# Reading a minibinder interface on a response regulator receiver

The surface this binder covers is a helix and a neighbouring loop of a response regulator receiver protein from Salisediminibacterium. The binder, an 89-residue minibinder, meets it with helices 3 and 4.

Target sequence: MTKRILVADDEQVLQMLIEDTLSDEGYDVTVVENGKRAKDMILDDSHRFDLVIVDYMMPELTGMEVIIAVKQTLSSPPPFLMLTARSLDSDASAYLDEGADGFMSKPFKPSDLVEKVADLL

Starting binder: NPEEDREELKEQIEEVVERYIKEVKNEITRQILREAYDEFFEKMEEAKSRDDIRRAFVSMVKYAVEESDDYELVIDIGEDILEVLEKFQ

Structure prediction before any mutation:
Amino acid sequence: MTKRILVADDEQVLQMLIEDTLSDEGYDVTVVENGKRAKDMILDDSHRFDLVIVDYMMPELTGMEVIIAVKQTLSSPPPFLMLTARSLDSDASAYLDEGADGFMSKPFKPSDLVEKVADLL
Amino acid sequence: NPEEDREELKEQIEEVVERYIKEVKNEITRQILREAYDEFFEKMEEAKSRDDIRRAFVSMVKYAVEESDDYELVIDIGEDILEVLEKFQ
């Protein structure tokens, strides 16, 4: 079965890069531009995602706010990969403590994204 | 005029690229970027649809991000190019 990935990021070029990279790997990719849209998509019963990739800084809701809201509502939430501009290892530990299932620092290479996504699926 | 619009599009994109590249101090990075954008221009000249142009653009960004150490620069240039592309619809 084709894995379904939701990508939430407000930078258009990055949206296009991530979508192209993951679609080339055979994933079914849906892109949204802010955290509120991401939350609404995840909580909609007509959608089922195998992985959610969220940027930390987004309009409406931040990536952490999306994770928290989804985990408070769903008994079986999808795994979350957090994209962050921070490079400190202590910040990574805080994201995992807050409910992210993985994180990836910006900058990242498309090949590293592919590997990280495969590890989380 | 479609051909005049395409030439104007190319000129505006070249202006964006050259504005950024002239400020790049690392010679290897500058060469990578120039080669990536030169190939994009060639593909844009051969494009038969807007979807062809979009695919060429994403391919160029993907290559530049993979090969360059300056991710933020590549994304910034890409955002400015995308803005130009959207003006020509």

The target helix displays greasy V13, L14, M16 and L17 between polar E11 and Q12 at one end and D20, T21 and D24 at the other. Alongside, target P107, F108 and K109 form a loop leading into another helix at P110 and S111.

Nothing here is measured: every structure and binding effect is a computed prediction. Each candidate makes substitutions in the current lead, the best binder so far, and is compared with it.

## 1. E45R/K62R

Is E45R/K62R predicted to improve on the starting binder?

Prediction: Yes, it is an improvement.

On binder helix 3, K62 forms salt bridges with target D20 and D24 and touches L17 and P110. Arginine keeps all this and also lies against target T21 and D24, as its broad, charged tip is suited to do. Position 45, on helix 2, has no steady contact either way, so K62R is the likelier cause, though it is not tested alone. Both substitutions enter the lead.

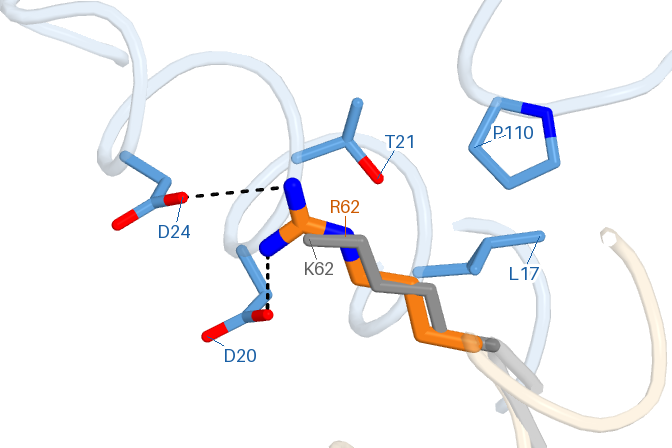
K62R with target L17, D20, T21, D24 and P110; in close-ups the old side chain is gray, the new one orange and target residues blue. These views use one predicted model apiece and draw its polar contacts as dashes; a bond that most other predictions lack is treated as absent in the text.

## 2. G78R/E79F

Would G78R/E79F leave predicted binding unaffected?

Prediction: No, binding drops sharply.

On helix 4, G78 grazes target V13, while E79 rests against it and hydrogen-bonds to its backbone. The candidate cannot be placed reliably, so its contacts are unknown. Crowding by the bulky replacements is plausible, and phenylalanine cannot make that hydrogen bond. The lead stays.

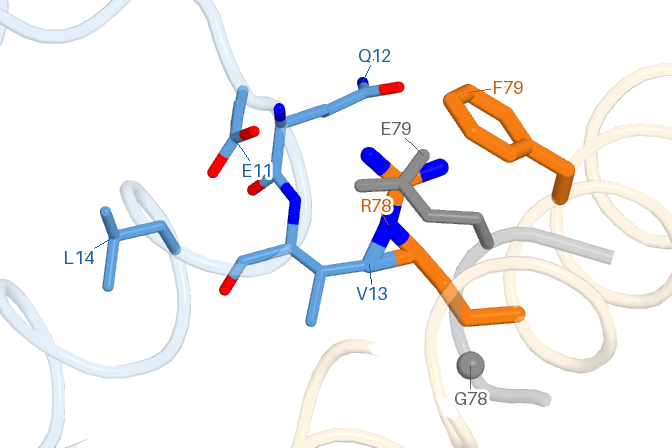
G78R and E79F with target E11, Q12, V13 and L14.

## 3. R62L

Does R62L affect modelled binding?

Prediction: It seems to; binding weakens.

Leucine still touches target L17 and P110 but gives up T21 and the salt bridges to D20 and D24. Binder E66 also loses its hydrogen bonds to target S111. Binder R54 finds salt bridges with target E19 and D20, apparently without making up the loss. This single substitution suggests that greasy contact is not enough at 62, and arginine stays.

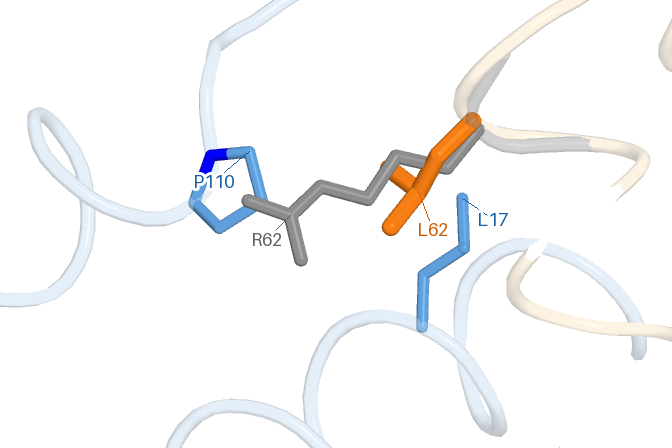
R62L with target L17 and P110, the old binder laid onto the new pose.

## 4. L82I/E86D

True or false: L82I/E86D is expected to bind less tightly than the current lead.

Prediction: False; binding is roughly equal.

On helix 4, isoleucine keeps leucine's contact with target Q12 and V13 but loses M16. The shorter aspartate only brushes target Q12, to which E86 hydrogen-bonds. Binder F57 gains contact with target V13, perhaps compensating. Neither substitution is kept.

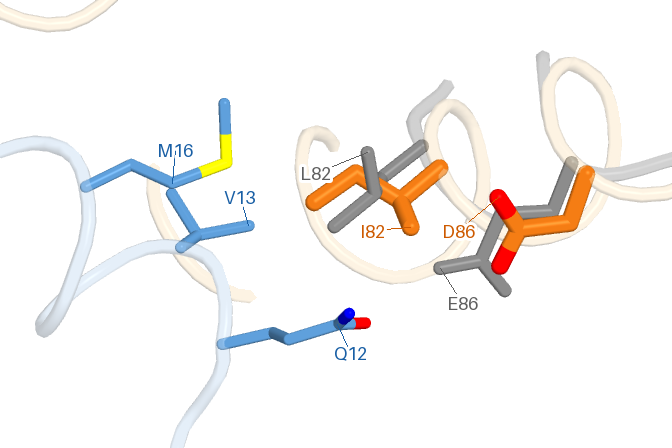
L82I and E86D with target Q12, V13 and M16.

## 5. R62T/E86D

Is R62T/E86D predicted to be deleterious to binding?

Prediction: Yes, it is deleterious.

Threonine, short and uncharged, retains target L17 and P110 but not D20, T21 or D24. Binder D86 loses hold of target Q12. Since E86D is tolerated in candidate 4, the missing arginine is the likelier culprit. The lead is unchanged.

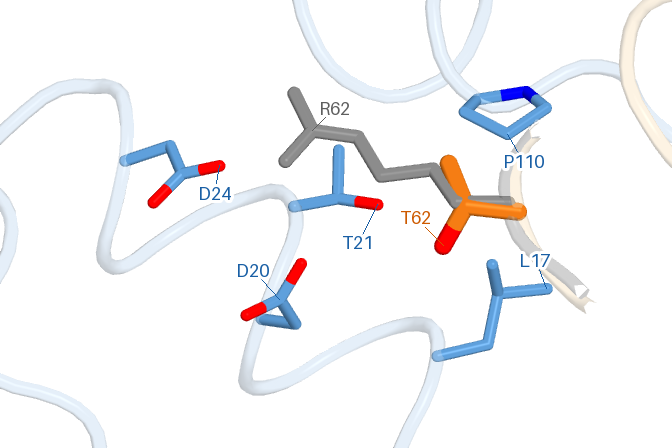
R62T with target L17, D20, T21, D24 and P110.

## 6. R62Q/Y71E

Where does R62Q/Y71E belong: predicted stronger binder, weaker binder or no change?

Prediction: Weaker binder.

Glutamine touches target L17 and hydrogen-bonds to T21, but loses P110 and the salt bridges. At 71, on helix 4, glutamate meets target P107 as tyrosine does. The substitutions cannot be separated, yet the result fits the other neutral replacements at 62: the target's aspartates seem to want a positive partner. Both are set aside.

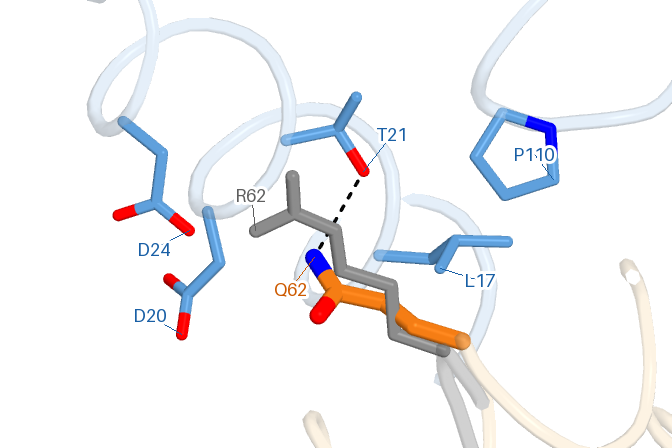
R62Q with target L17, D20, T21, D24 and P110.

## 7. Y71K

Is Y71K predicted to be an improvement on the current lead?

Prediction: Yes, a large one.

Tyrosine contacts only target P107, whereas lysine runs along P107, F108 and K109. Binder E66 also gains contact with target K109. A slender, flexible chain probably follows this loop better than a rigid ring. No salt bridge appears, so the role of the charge is unclear. Y71K joins the lead.

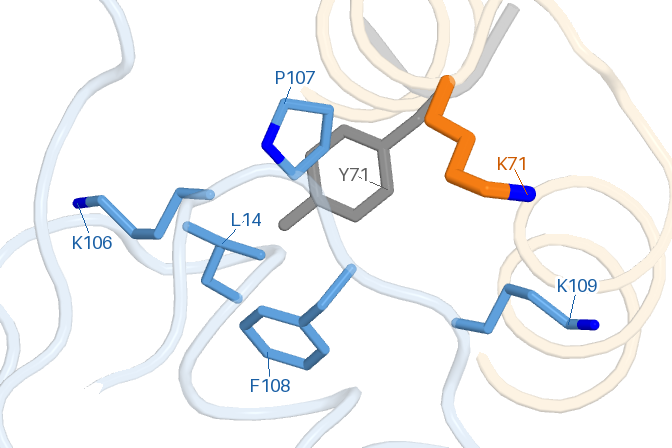
Y71K with target L14, K106, P107, F108 and K109.

## 8. E66F/K71L

Is it true that E66F/K71L leaves computed binding unaffected?

Prediction: No, binding falls steeply.

On helix 3, E66 lies against target K109 and P110 and hydrogen-bonds to the side chain and backbone of S111. Phenylalanine makes no steady contact. Leucine at 71 keeps target P107 and F108 but trades K109 for L17, and binder R62 slips off target T21 and P110. The grip on the loop seems to loosen, though either substitution could be responsible. The lead stands.

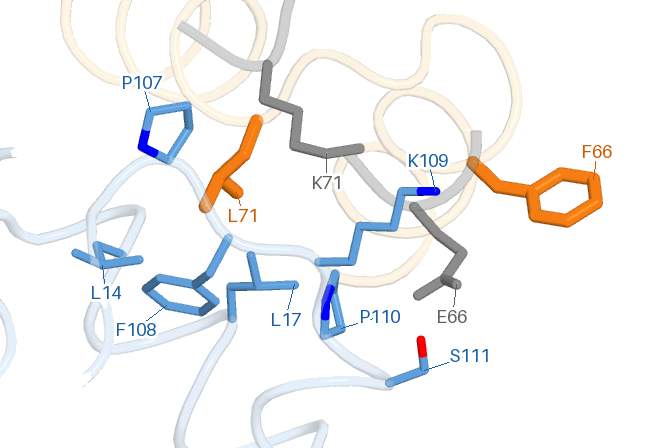
E66F and K71L with target L14, L17, P107, F108, K109, P110 and S111.

## 9. R54Q/E66R

Does R54Q/E66R change how the binder is expected to bind?

Prediction: It seems to; binding weakens greatly.

At 54, on helix 3, glutamine settles against target M16, which arginine only skims. R66 loses all of glutamate's contacts, and binder R62 leaves target P110. Arginine cannot accept hydrogen bonds from target S111 and may be repelled by K109. That points to E66R without isolating it, and neither substitution is kept.

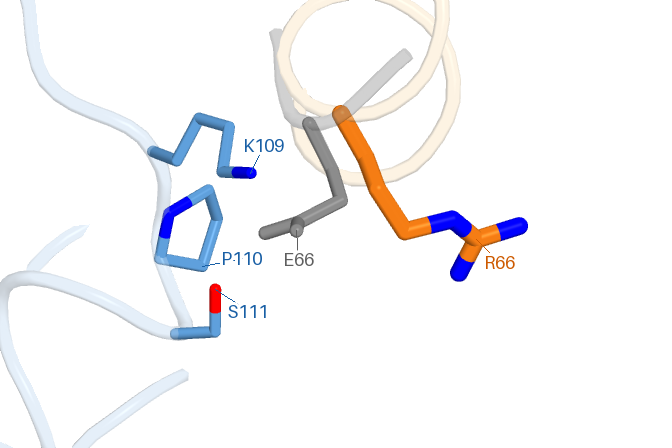
E66R with target K109, P110 and S111.

## 10. R55Q

True or false: R55Q lowers predicted affinity.

Prediction: False; affinity is about the same.

R55, on helix 3, has no steady contact, while glutamine hydrogen-bonds to target D20. A new bond need not be a net gain, perhaps because water serves an exposed aspartate about as well. The lead keeps R55.

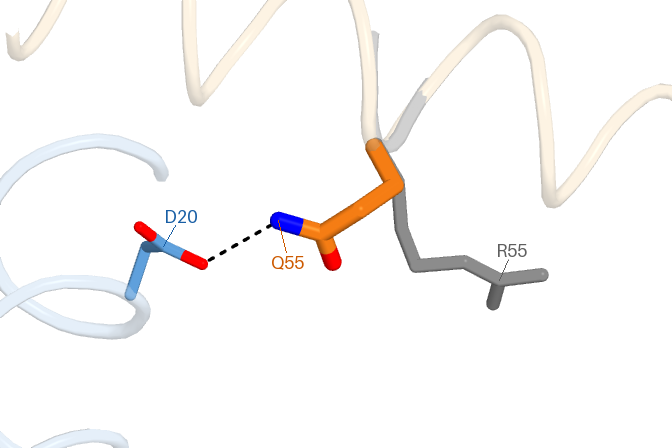
R55Q with target D20.

## 11. E79D

Is E79D expected to harm binding?

Prediction: No, it is neutral.

The shorter aspartate loses the hydrogen bond to the backbone of target V13 and hardly reaches that residue. Binder V61 loses it too. These contacts appear dispensable, which makes crowding a better explanation for candidate 2 than the lost bond. E79 remains.

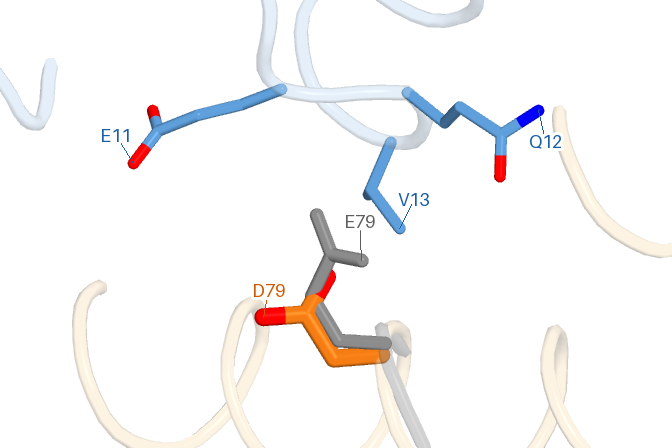
E79D with target E11, Q12 and V13.

## 12. E72I

Which bin suits the modelled binding of E72I: stronger, weaker or no change?

Prediction: No change.

Glutamate and isoleucine at this helix 4 position both lean on target P107. Either can offer carbon atoms to the proline ring, so the charge seems unimportant. The lead keeps E72.

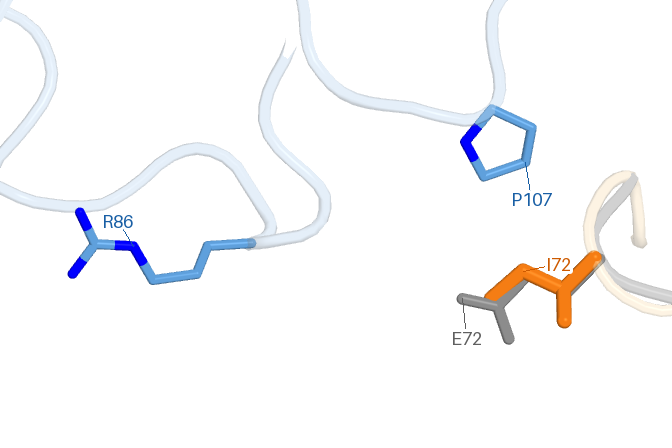
E72I with target R86 and P107.

## 13. F57L/L82I

Is F57L/L82I predicted to improve on the current lead?

Prediction: No, it is a step backward.

F57, on helix 3, covers target M16, but the smaller leucine has no steady contact. I82 keeps target M16 while losing Q12 and V13, and binder V65 leaves target L17. L82I is tolerated in candidate 4, where F57 is present, so the missing ring may matter, alone or in combination. Neither substitution is kept.

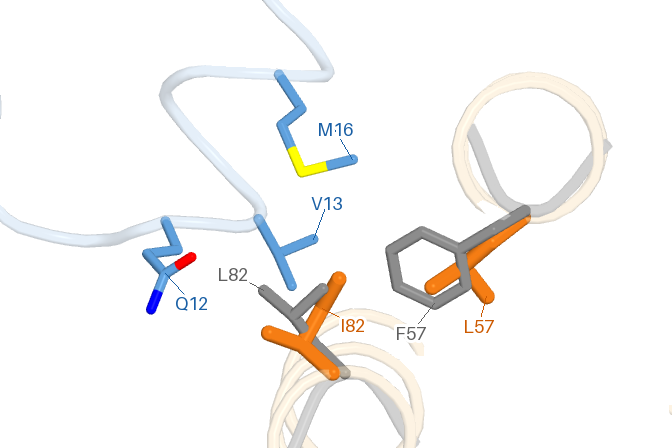
F57L and L82I with target Q12, V13 and M16.

## 14. L82F

Would L82F leave predicted binding as it is?

Prediction: Yes, essentially unaffected.

Phenylalanine touches target Q12, V13 and M16, just as leucine does. Binder V61 loses target V13, and binder E86 its hydrogen bond to target Q12. The site seems to accommodate a larger greasy group without rewarding it, and L82 stays.

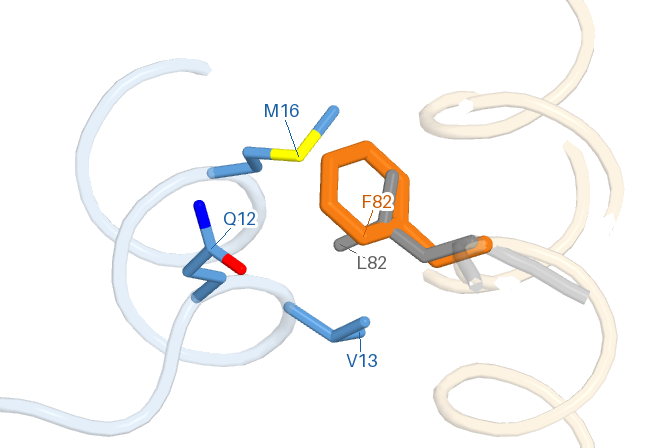
L82F with target Q12, V13 and M16.

## 15. I75M

Does I75M affect computed binding?

Prediction: It seems to; binding improves.

From helix 4, isoleucine scarcely reaches target V13. Methionine sits against both V13 and L14. Its longer, unbranched chain plausibly fills a greasy space that isoleucine leaves open. I75M is carried forward.

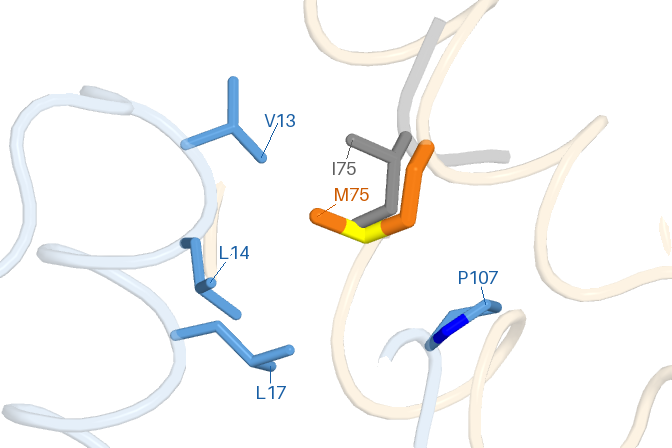
I75M with target V13, L14, L17 and P107.

## 16. E66V/K71A

True or false: E66V/K71A is predicted to bind less tightly than the current lead.

Prediction: True, much less tightly.

Valine keeps only target P110, losing K109 and the hydrogen bonds to S111. Alanine keeps only target P107. Binder R62 and V65 shed contacts too. Shortening both side chains appears to release the loop, though their shares are unknown. The lead holds.

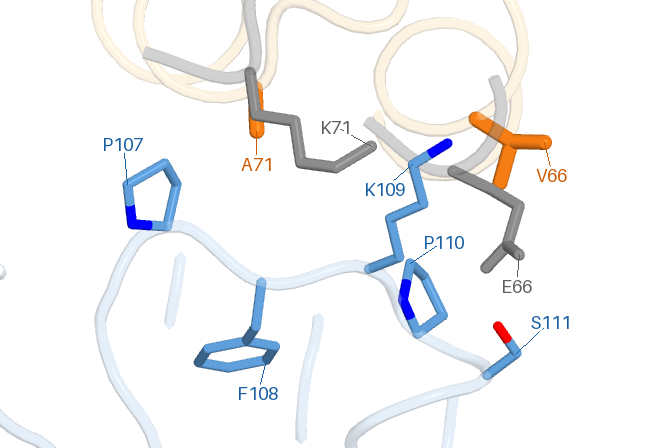
E66V and K71A with target P107, F108, K109, P110 and S111.

## 17. T29S

Is T29S deleterious to modelled binding?

Prediction: No, it is neutral.

Position 29, on helix 2, has no steady target contact with either small hydroxyl side chain. Binder R54 gains contact with target M16, to no evident effect. T29 is retained.

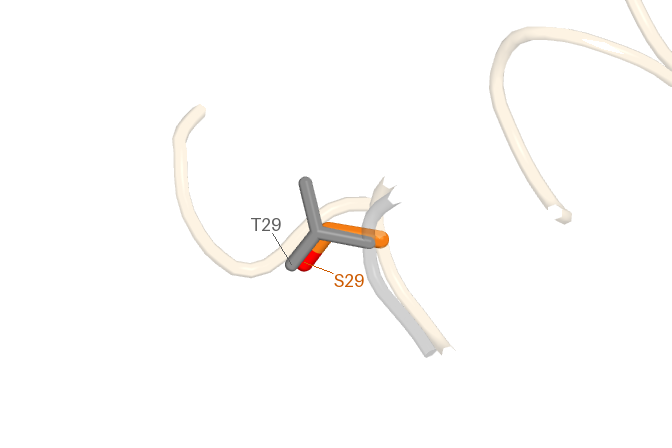
T29S, with no target residue close enough to draw.

## 18. D70E

How does D70E sort: predicted stronger binder, weaker binder or no change?

Prediction: No change.

This binder loop position neighbours K71, but neither acid makes steady contact with the target, so the extra length seems to offer nothing. D70 stays.

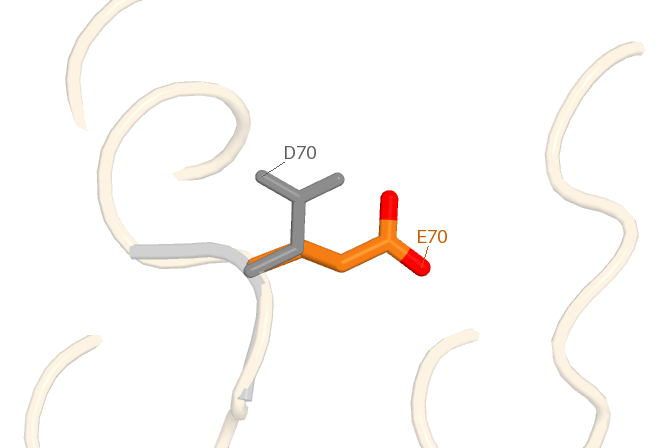
D70E, with no target residue close enough to draw.

## What this target wants

The best design overall is candidate 15, carrying E45R/K62R/Y71K/I75M. It is predicted to bind far better than the start, with a confidently modelled interface.

Final binder: NPEEDREELKEQIEEVVERYIKEVKNEITRQILREAYDEFFEKMREAKSRDDIRRAFVSMVRYAVEESDDKELVMDIGEDILEVLEKFQ

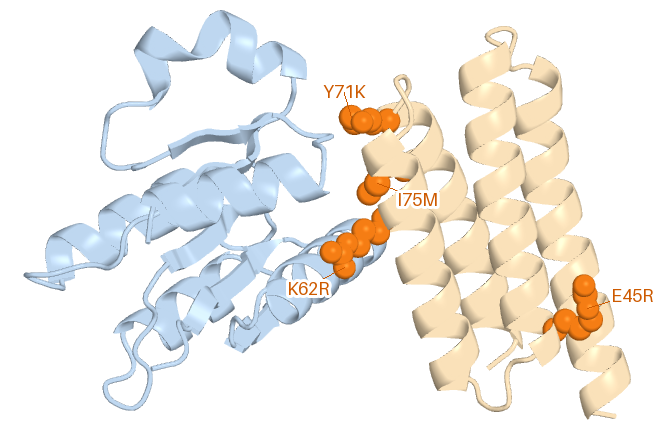
The whole final complex, target pale blue and binder pale orange, with side chains that differ from the start as orange spheres.

The predictions favor a long, positive side chain at binder position 62, probably arginine over lysine, facing target D20 and D24. Along the target's P107 to S111 stretch, they favor lysine at binder 71 and glutamate at 66, although 66 is never varied alone.

Over target V13, L14 and M16, they favor greasy side chains with enough reach: methionine at binder 75, probably phenylalanine at 57, and leucine or phenylalanine at 82. Binder V58 and V65 also touch the target but are untested, while positions 55, 72 and 79 tolerate the single substitutions tried.

The predictions argue against neutral residues at binder 62, trading away the glutamate at 66, shrinking 57 alongside L82I, and adding bulk at 78 and 79 together.